# Side-chain changes in a minibinder against an LprI-like protein

The target was a lysozyme inhibitor LprI-like N-terminal domain-containing protein from Burkholderiales. Its site was a largely helical surface, with a hydrophobic patch flanked by charged and polar residues.

Target sequence: MRGIGFLCGGLLVLTCFGQAQAAIEVKTPPICLSQPRSADCAAQTRRALNERMTHLYHLELQKVMGTYTERRLDHAQNLWRRWANAECEFRNGPPDWPNAAWSTRQDDCLSGMIRRRIAQLDGFLHCSGATCPPK

Starting binder, 72 residues: DDYDNVDGVELTPEQVELAKRVFESNPNYDEPLDPEDVEALRRVLGGRLPDDPHAQFLFLFRLLFKNGYRVD

In silico complex, binder last:
Amino acid sequence: MRGIGFLCGGLLVLTCFGQAQAAIEVKTPPICLSQPRSADCAAQTRRALNERMTHLYHLELQKVMGTYTERRLDHAQNLWRRWANAECEFRNGPPDWPNAAWSTRQDDCLSGMIRRRIAQLDGFLHCSGATCPPK
Amino acid sequence: DDYDNVDGVELTPEQVELAKRVFESNPNYDEPLDPEDVEALRRVLGGRLPDDPHAQFLFLFRLLFKNGYRVD
């Protein structure tokens, strides 16, 4: 599938892929330019992604404020956060693991989870039609 | 739930600015509010402010929204 611009044909590729990928772009923390494998880079990356996710969550929440959907979104986001943390803890073991890289692995795992959630939340914000979450 | 209900809560412009500063102080939404900020909000809101840290965030957002606040 990589380099599969061939499937979309020419000019339509930009519109199909650009919208989805633009929604998940987050600025690279400055520490990552000089120390890309550092624990600080991983931590700052996760925090920047979490801030972006939280922003999109608040945008969707305010669109549905005062409705049944508001309560369901809030509940879904809380369960997602707990699930993501539990999943990454499962993958990486306990915080007192004698591996000096644990915090970096945890932050990298969460960053991957958050990027996927950002795409979902952005999709809800730009969704139209009968298959979208109710407003 | 009824405890998250912001109906009937009216804030002065100064109180709206306090609530906004507190809400925006944790943009990651992943830590409890600063205890000093919670105490300041408690003086304004009394028992209406929930005890649960997550509920505090949602209540505050609903309250700000009712008072004209919008995320850009």

All structures and binding outcomes were computational predictions, not measurements.

In the starting complex, binder helix 3 lay against target residues from His58 to Asp74. The loop after binder helix 1 reached target Asn50, Glu51 and Thr54, and the binder's C-terminal tail met target His55, Leu59 and Gln62. Each step modified the running best, and its changes were carried forward only where stated.

## Step 1: Val44Ile, Leu58Arg, Phe59Ala and Asp72Gln

Binder Leu58, in helix 3, rested against target Asp74, and Asp72, in the tail, made a backbone hydrogen bond with target His55. Binder Val44 (helix 2) and Phe59 (helix 3) had no stable target contact. Together, the changes rendered the binder stickier in the prediction and were carried forward.

Arg58 formed a salt bridge with target Asp74, and binder Tyr3 gained contact with target Arg71. Gln72 only grazed the target, while Ile44 and Ala59 stayed off it. Giving a carboxylate a positive partner plausibly helped, although no change was isolated.

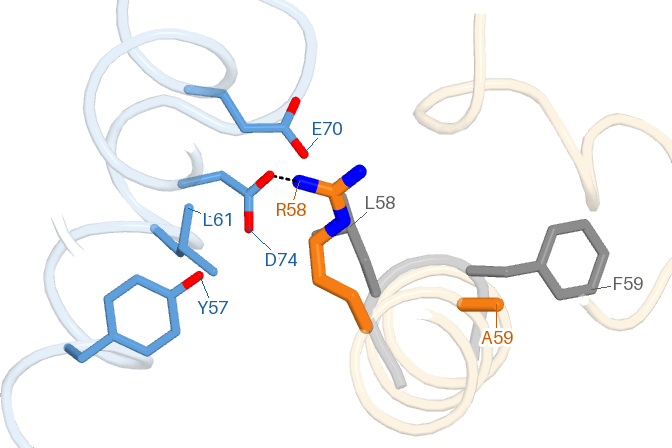
Leu58Arg and Phe59Ala with target Tyr57, Leu61, Glu70 and Asp74; old side chains are gray, new ones orange and target residues blue. Throughout, dashed lines are the polar contacts of just the one model drawn; some don't hold up in repeat predictions, and the text doesn't count them.

## Step 2: Val71Phe

Binder Val71, in the tail, touched target Leu59 and made a backbone hydrogen bond with target Gln62. The predicted verdict was an impaired binder. Phe71 kept the bond but leaned on Gln62 instead of Leu59, suggesting that the ring fitted less well than a compact aliphatic group.

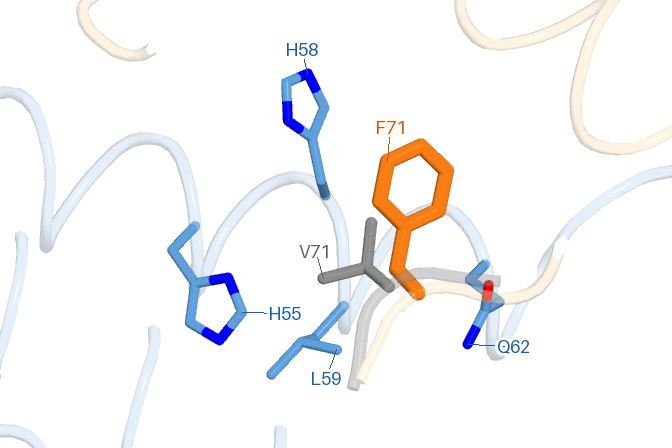
Val71Phe with target His55, His58, Leu59 and Gln62.

## Step 3: Gly8Asp

Binder Gly8, in the N-terminal loop, had no lasting target contact. The change was a probable improvement in modelled binding and was retained.

Asp8 also stayed off the target. Elsewhere, binder Asp30 gained a hydrogen bond to target Asn50 and binder Glu31 a salt bridge to target Arg47, while binder Asn28 left target Glu51. The benefit was presumably indirect, perhaps through loop flexibility or overall charge.

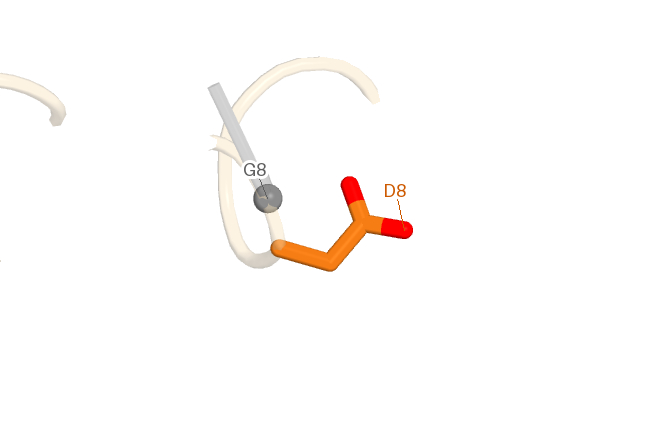
Gly8Asp, with no target residue close enough to draw.

## Step 4: Arg62Lys

Binder Arg62, in helix 3, lay against target Met65 and paired with target Glu70, near the like charge of target Arg71. Lysine was likely a setback for predicted binding. It kept the salt bridge but lost Met65, suggesting that arginine supplied useful packing as well as charge.

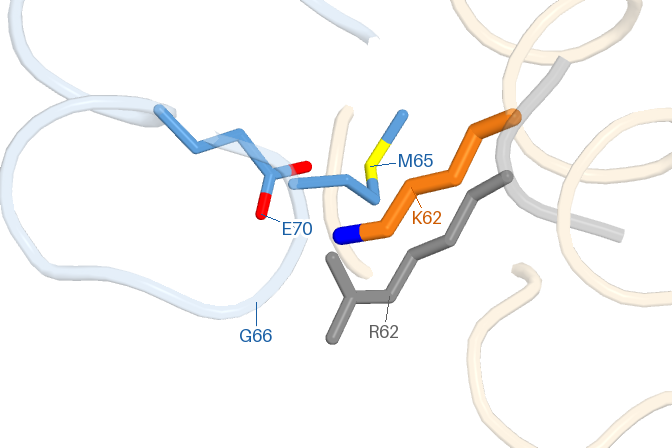
Arg62Lys with target Met65, Gly66 and Glu70.

## Step 5: Asp4Glu, Phe61Leu, Phe65Met and Val71Arg

In binder helix 3, Phe61 covered target His58, Leu61, Gln62 and Met65, and Phe65 shared the last two. Binder Val71 touched target Leu59 and Gln62, while binder Asp4 grazed target Arg71. The variant was expected to bind far less avidly than the running best. No reliable pose emerged, so contacts could not apportion the loss.

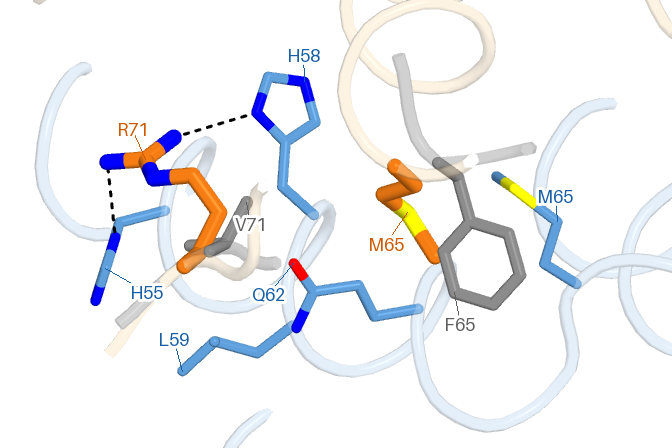
Val71Arg and Phe65Met with target His55, His58, Leu59, Gln62 and Met65.

## Step 6: Asp1Asn, Tyr3Phe, Phe65Lys and Val71Phe

At the binder's N-terminus, Asp1 paired with target Arg71, and Tyr3 touched that arginine and hydrogen-bonded to target Asp74. Binder Phe65 and Val71 both met target Gln62. The changes rendered the modelled binder far less sticky. It could not be placed with confidence; removing polar partners and putting a charge beside target Met65 may both have contributed.

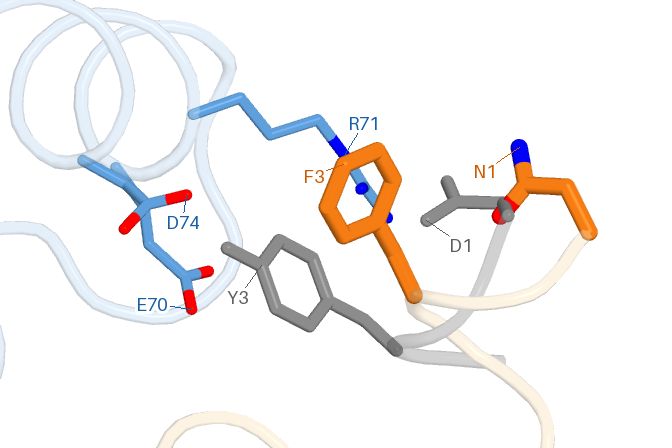
Tyr3Phe and Asp1Asn, laid onto the earlier design's pose, with target Glu70, Arg71 and Asp74.

## Step 7: Phe61Leu

Binder Phe61, which spanned target His58, Leu61, Gln62 and Met65, was now changed alone. The computed verdict was a severely impaired binder. Of those partners, leucine retained only His58, so a broad, flat ring probably suited this patch better than a branched chain.

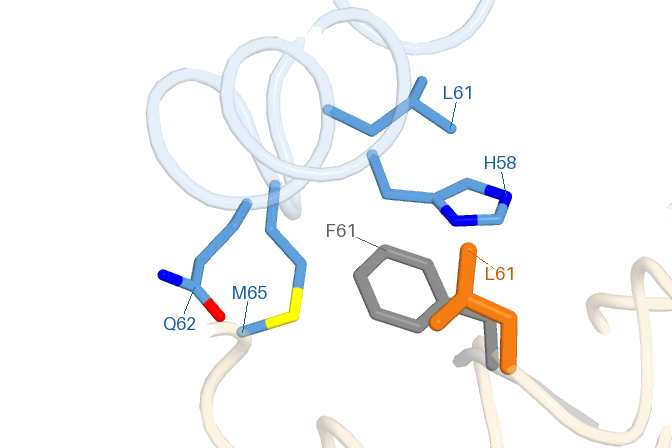
Phe61Leu with target His58, Leu61, Gln62 and Met65.

## Step 8: Tyr3Met

Binder Tyr3 lay along target Arg71 and hydrogen-bonded to target Asp74. Methionine was a probable wash for predicted binding and was not kept. It merely brushed target Glu70, Arg71 and Asp74, implying that the hydrogen bond was dispensable.

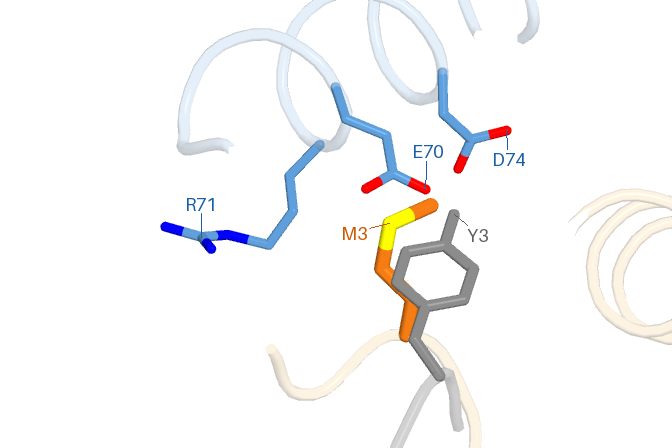
Tyr3Met with target Glu70, Arg71 and Asp74.

## Step 9: Pro27Lys, Asn28Thr, Tyr29Gln and Phe61His

In the binder loop, Pro27 touched target Glu51, Asn28 bonded to target Asn50, and Tyr29 contacted target Met53, Thr54, Tyr57 and Gln77. Binder Phe61 covered the hydrophobic patch. The combination was likely a wash in the prediction and was not adopted.

Lys27 still met target Glu51, Thr28 spread over target Arg47, Asn50, Glu51 and Thr54, and Gln29 hydrogen-bonded to target His58. His61 retained target His58 and Met65, but salt bridges to target Arg47 and Asp74 disappeared. Gains and losses may have cancelled.

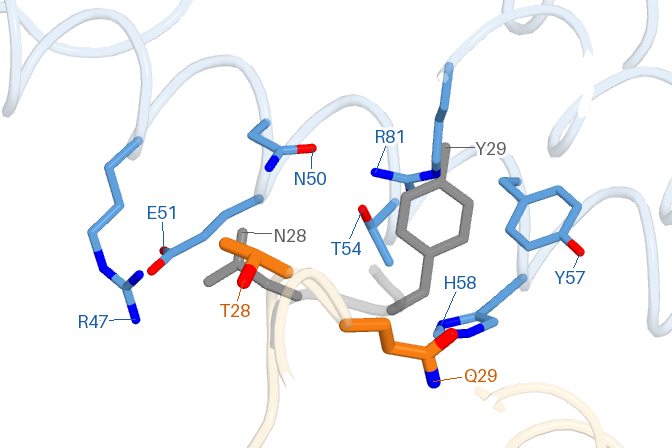
Tyr29Gln and Asn28Thr with target residues including Asn50, Glu51, Thr54 and His58.

## Step 10: Tyr3Ser

Binder Tyr3, the partner of target Arg71 and Asp74, became serine. This binder was predicted to bind less avidly than the running best. Ser3 made no persistent contact, and binder Asp30 lost its bond to target Asn50. Since methionine had been tolerated, reach seemed more important than a hydroxyl.

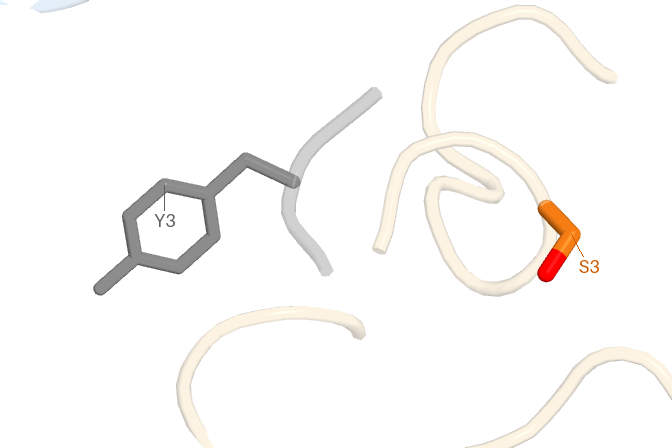
Tyr3Ser, with the old binder laid onto the new pose and no target residue close enough to draw.

## Step 11: Arg62Asn and Val71Thr

Binder Arg62 engaged target Met65 and Glu70, and binder Val71 engaged target Leu59 and Gln62. The pair of changes left the binder much less sticky by prediction. No trustworthy pose was found; losing a charge and making a hydrophobic contact polar were both plausible causes.

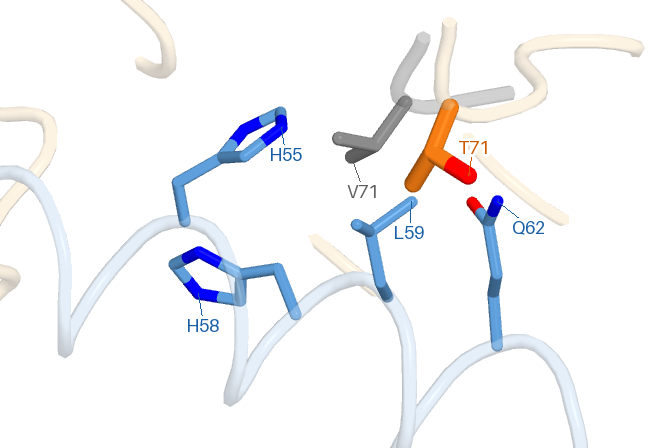
Val71Thr, laid onto the earlier design's pose, with target His55, His58, Leu59 and Gln62.

## Step 12: Arg58Val

Binder Arg58 by now touched target Leu61 and formed salt bridges with target Glu70 and Asp74. The prediction was an impaired binder. Valine scarcely reached Asp74, supporting the inference that this acidic pair favored a long, positive side chain.

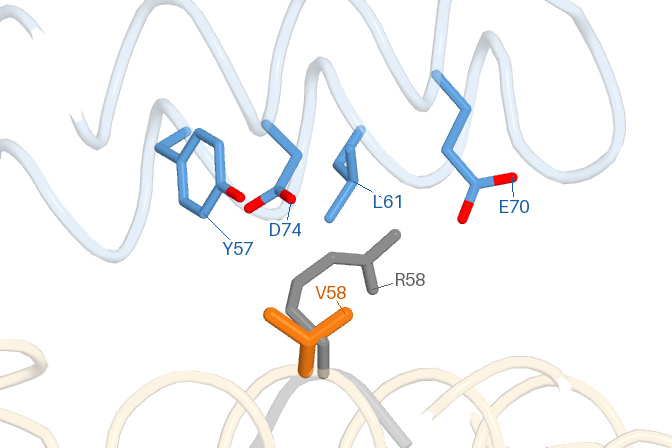
Arg58Val with target Tyr57, Leu61, Glu70 and Asp74.

## Step 13: Arg70His and Val71Leu

In the binder tail, Arg70 rested on target Gln62, and Val71 on target Leu59 and Gln62. The pair was a probable improvement in computed binding and was carried forward.

His70 preserved the Gln62 contact. Leu71 kept the backbone bond to that residue while lying against target His55, His58 and Leu59. The longer aliphatic chain may have filled this surface better, although neither change was tested alone.

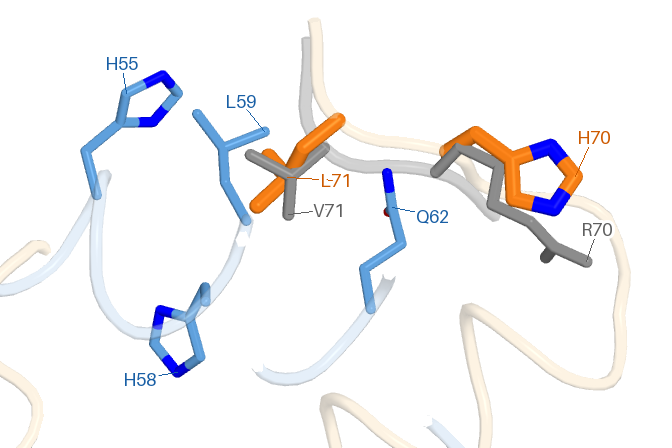
Val71Leu and Arg70His with target His55, His58, Leu59 and Gln62.

## Step 14: Asn28His and His54Lys

Binder Asn28 hydrogen-bonded to target Asn50, and binder His54, in helix 3, to target Asp74 and Asn78. The changes were likely a major setback for modelled binding. His28 kept Asn50 and added target Arg47 and Glu51, whereas Lys54 only skimmed target Arg81. Losing the bonds of binder His54 may have outweighed these gains.

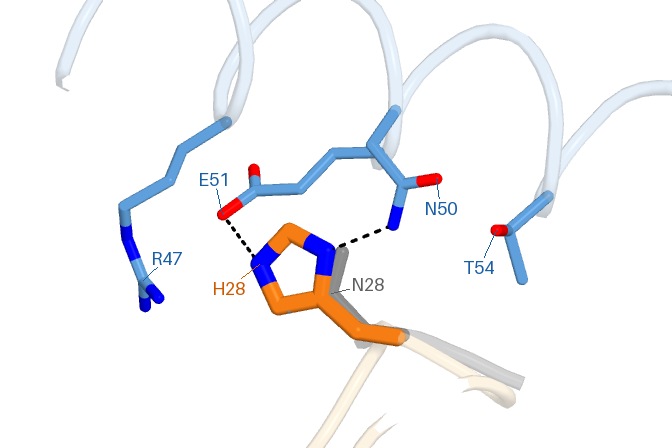
Asn28His with target Arg47, Asn50, Glu51 and Thr54.

## Step 15: Asn28Arg and His70Thr

Binder Asn28 bonded to target Asn50, and binder His70 lay against target Gln62. The variant was expected to bind much less avidly than the running best. Arg28 found no stable partner, Thr70 hardly reached Gln62, and binder Tyr29 and Asp30 lost hydrogen bonds, although Asp30 gained a salt bridge to target Arg46. Either change could have been responsible.

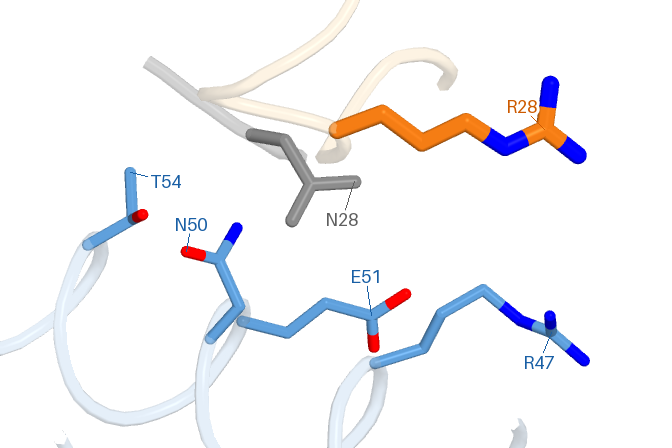
Asn28Arg with target Arg47, Asn50, Glu51 and Thr54.

## Step 16: Asp4Trp and Phe65Ile

Binder Asp4 now formed a salt bridge with target Arg71, while binder Phe65 covered target Gln62 and Met65. The changes made the modelled binder far less sticky. Trp4 lay against target Glu70 and Arg71, and Ile65 kept both partners, but binder Tyr29 left target Gln77. The lost charge pair or the missing ring at 65 may have mattered.

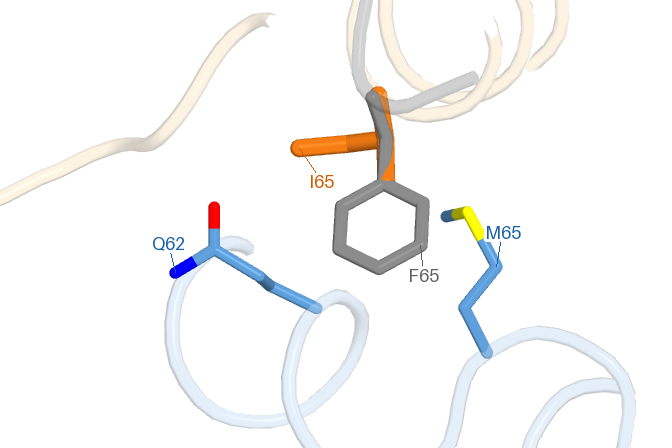
Phe65Ile with target Gln62 and Met65.

## Step 17: Asp30Trp

Binder loop residue Asp30 hydrogen-bonded to target Asn50 and touched target Arg81. The computed verdict was impaired binding. Trp30 spread across target Met53, Trp80, Arg81, Asn85, Leu110 and Ile114, but neither it nor binder Asn28 hydrogen-bonded to Asn50. Wider contact apparently did not repay the lost polar interactions.

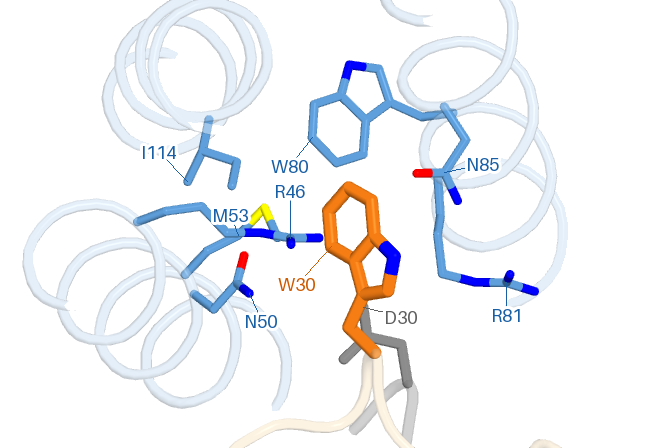
Asp30Trp with target residues including Asn50, Met53, Trp80 and Arg81.

## Step 18: Leu71Phe

Binder Leu71 nestled against target His55, His58 and Leu59. Phenylalanine was a probable large impairment of predicted binding. It kept the backbone bond to target Gln62 but lost His55, and binder Tyr29 lost its bonds to target Thr54 and Gln77. The ring may have been bulky enough to shift the binder.

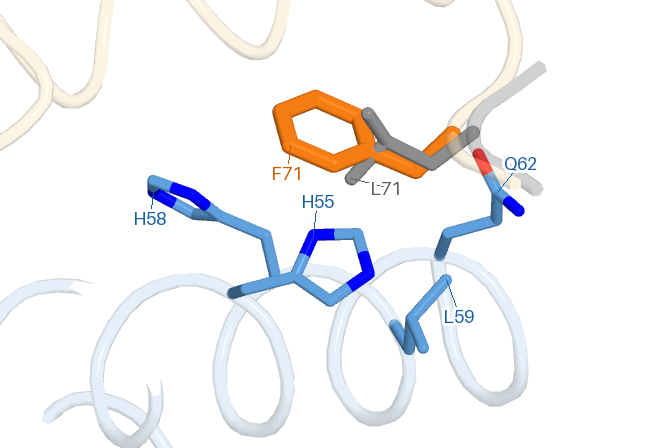
Leu71Phe with target His55, His58, Leu59 and Gln62.

## Step 19: His70Gln

Binder His70 sat against target Gln62. Glutamine was predicted to be a major setback. It made only glancing contact there, while binder Tyr3 and Tyr29 lost bonds to target Asp74 and Gln77, respectively. A flat group, as in histidine or arginine, may pack better here, though that alone hardly explained so large a loss.

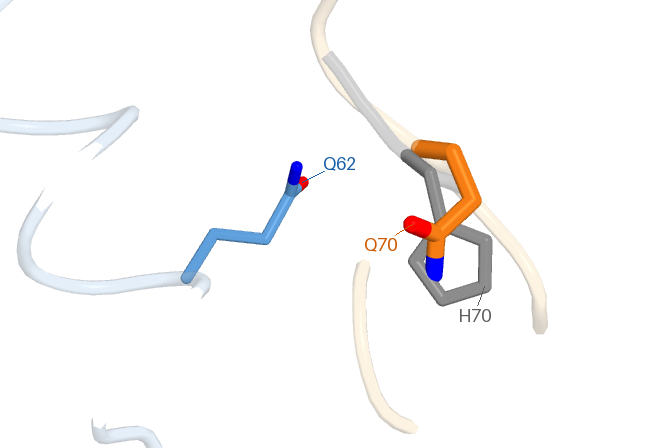
His70Gln with target Gln62.

## The final design and what the predictions favored

The overall best was the design from step 13, carrying Gly8Asp, Val44Ile, Leu58Arg, Phe59Ala, Arg70His, Val71Leu and Asp72Gln. It was predicted to bind far better than the starting binder, with a confidently modelled interface.

Final binder: DDYDNVDDVELTPEQVELAKRVFESNPNYDEPLDPEDVEALRRILGGRLPDDPHAQFRALFRLLFKNGYHLQ

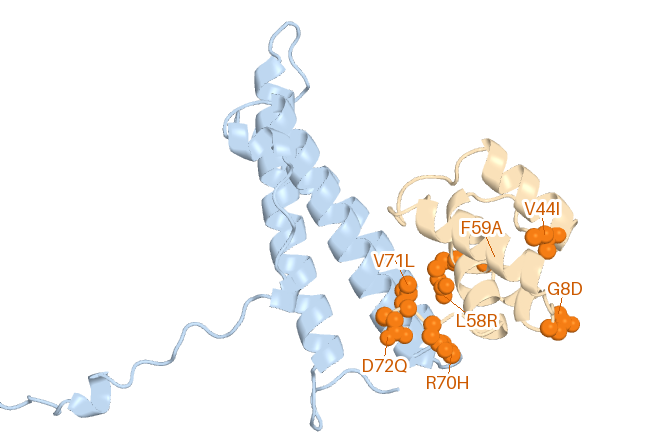
The final complex, with the target pale blue, the binder pale orange and side chains that differ from the start as orange spheres.

At the center, the predictions favored aromatic rings at binder positions 61 and 65 over target Gln62 and Met65, with the clearest evidence for Phe61. Beside them, they favored arginines at binder 58 and 62, combining packing with salt bridges to the target's acidic Glu70 and Asp74. In the tail, His70 with aliphatic Leu71 fared best.

At the edges, the favored binder kept hydrogen bonds from Asn28 and Asp30 to target Asn50, from Tyr29 to target Thr54 and Gln77, and from His54 to target Asp74 and Asn78. It also had a large side chain at position 3, and Asp1 and Asp4 facing target Arg71. Of these edge positions, only 3 and 30 were tested singly.

The predictions disfavored small side chains at binder 3 and 58, tryptophan at 30, leucine at 61, lysine at 62, glutamine at 70 and phenylalanine at 71. Overall, they favored matched shape and charge, with hydrogen bonds preserved, over added bulk.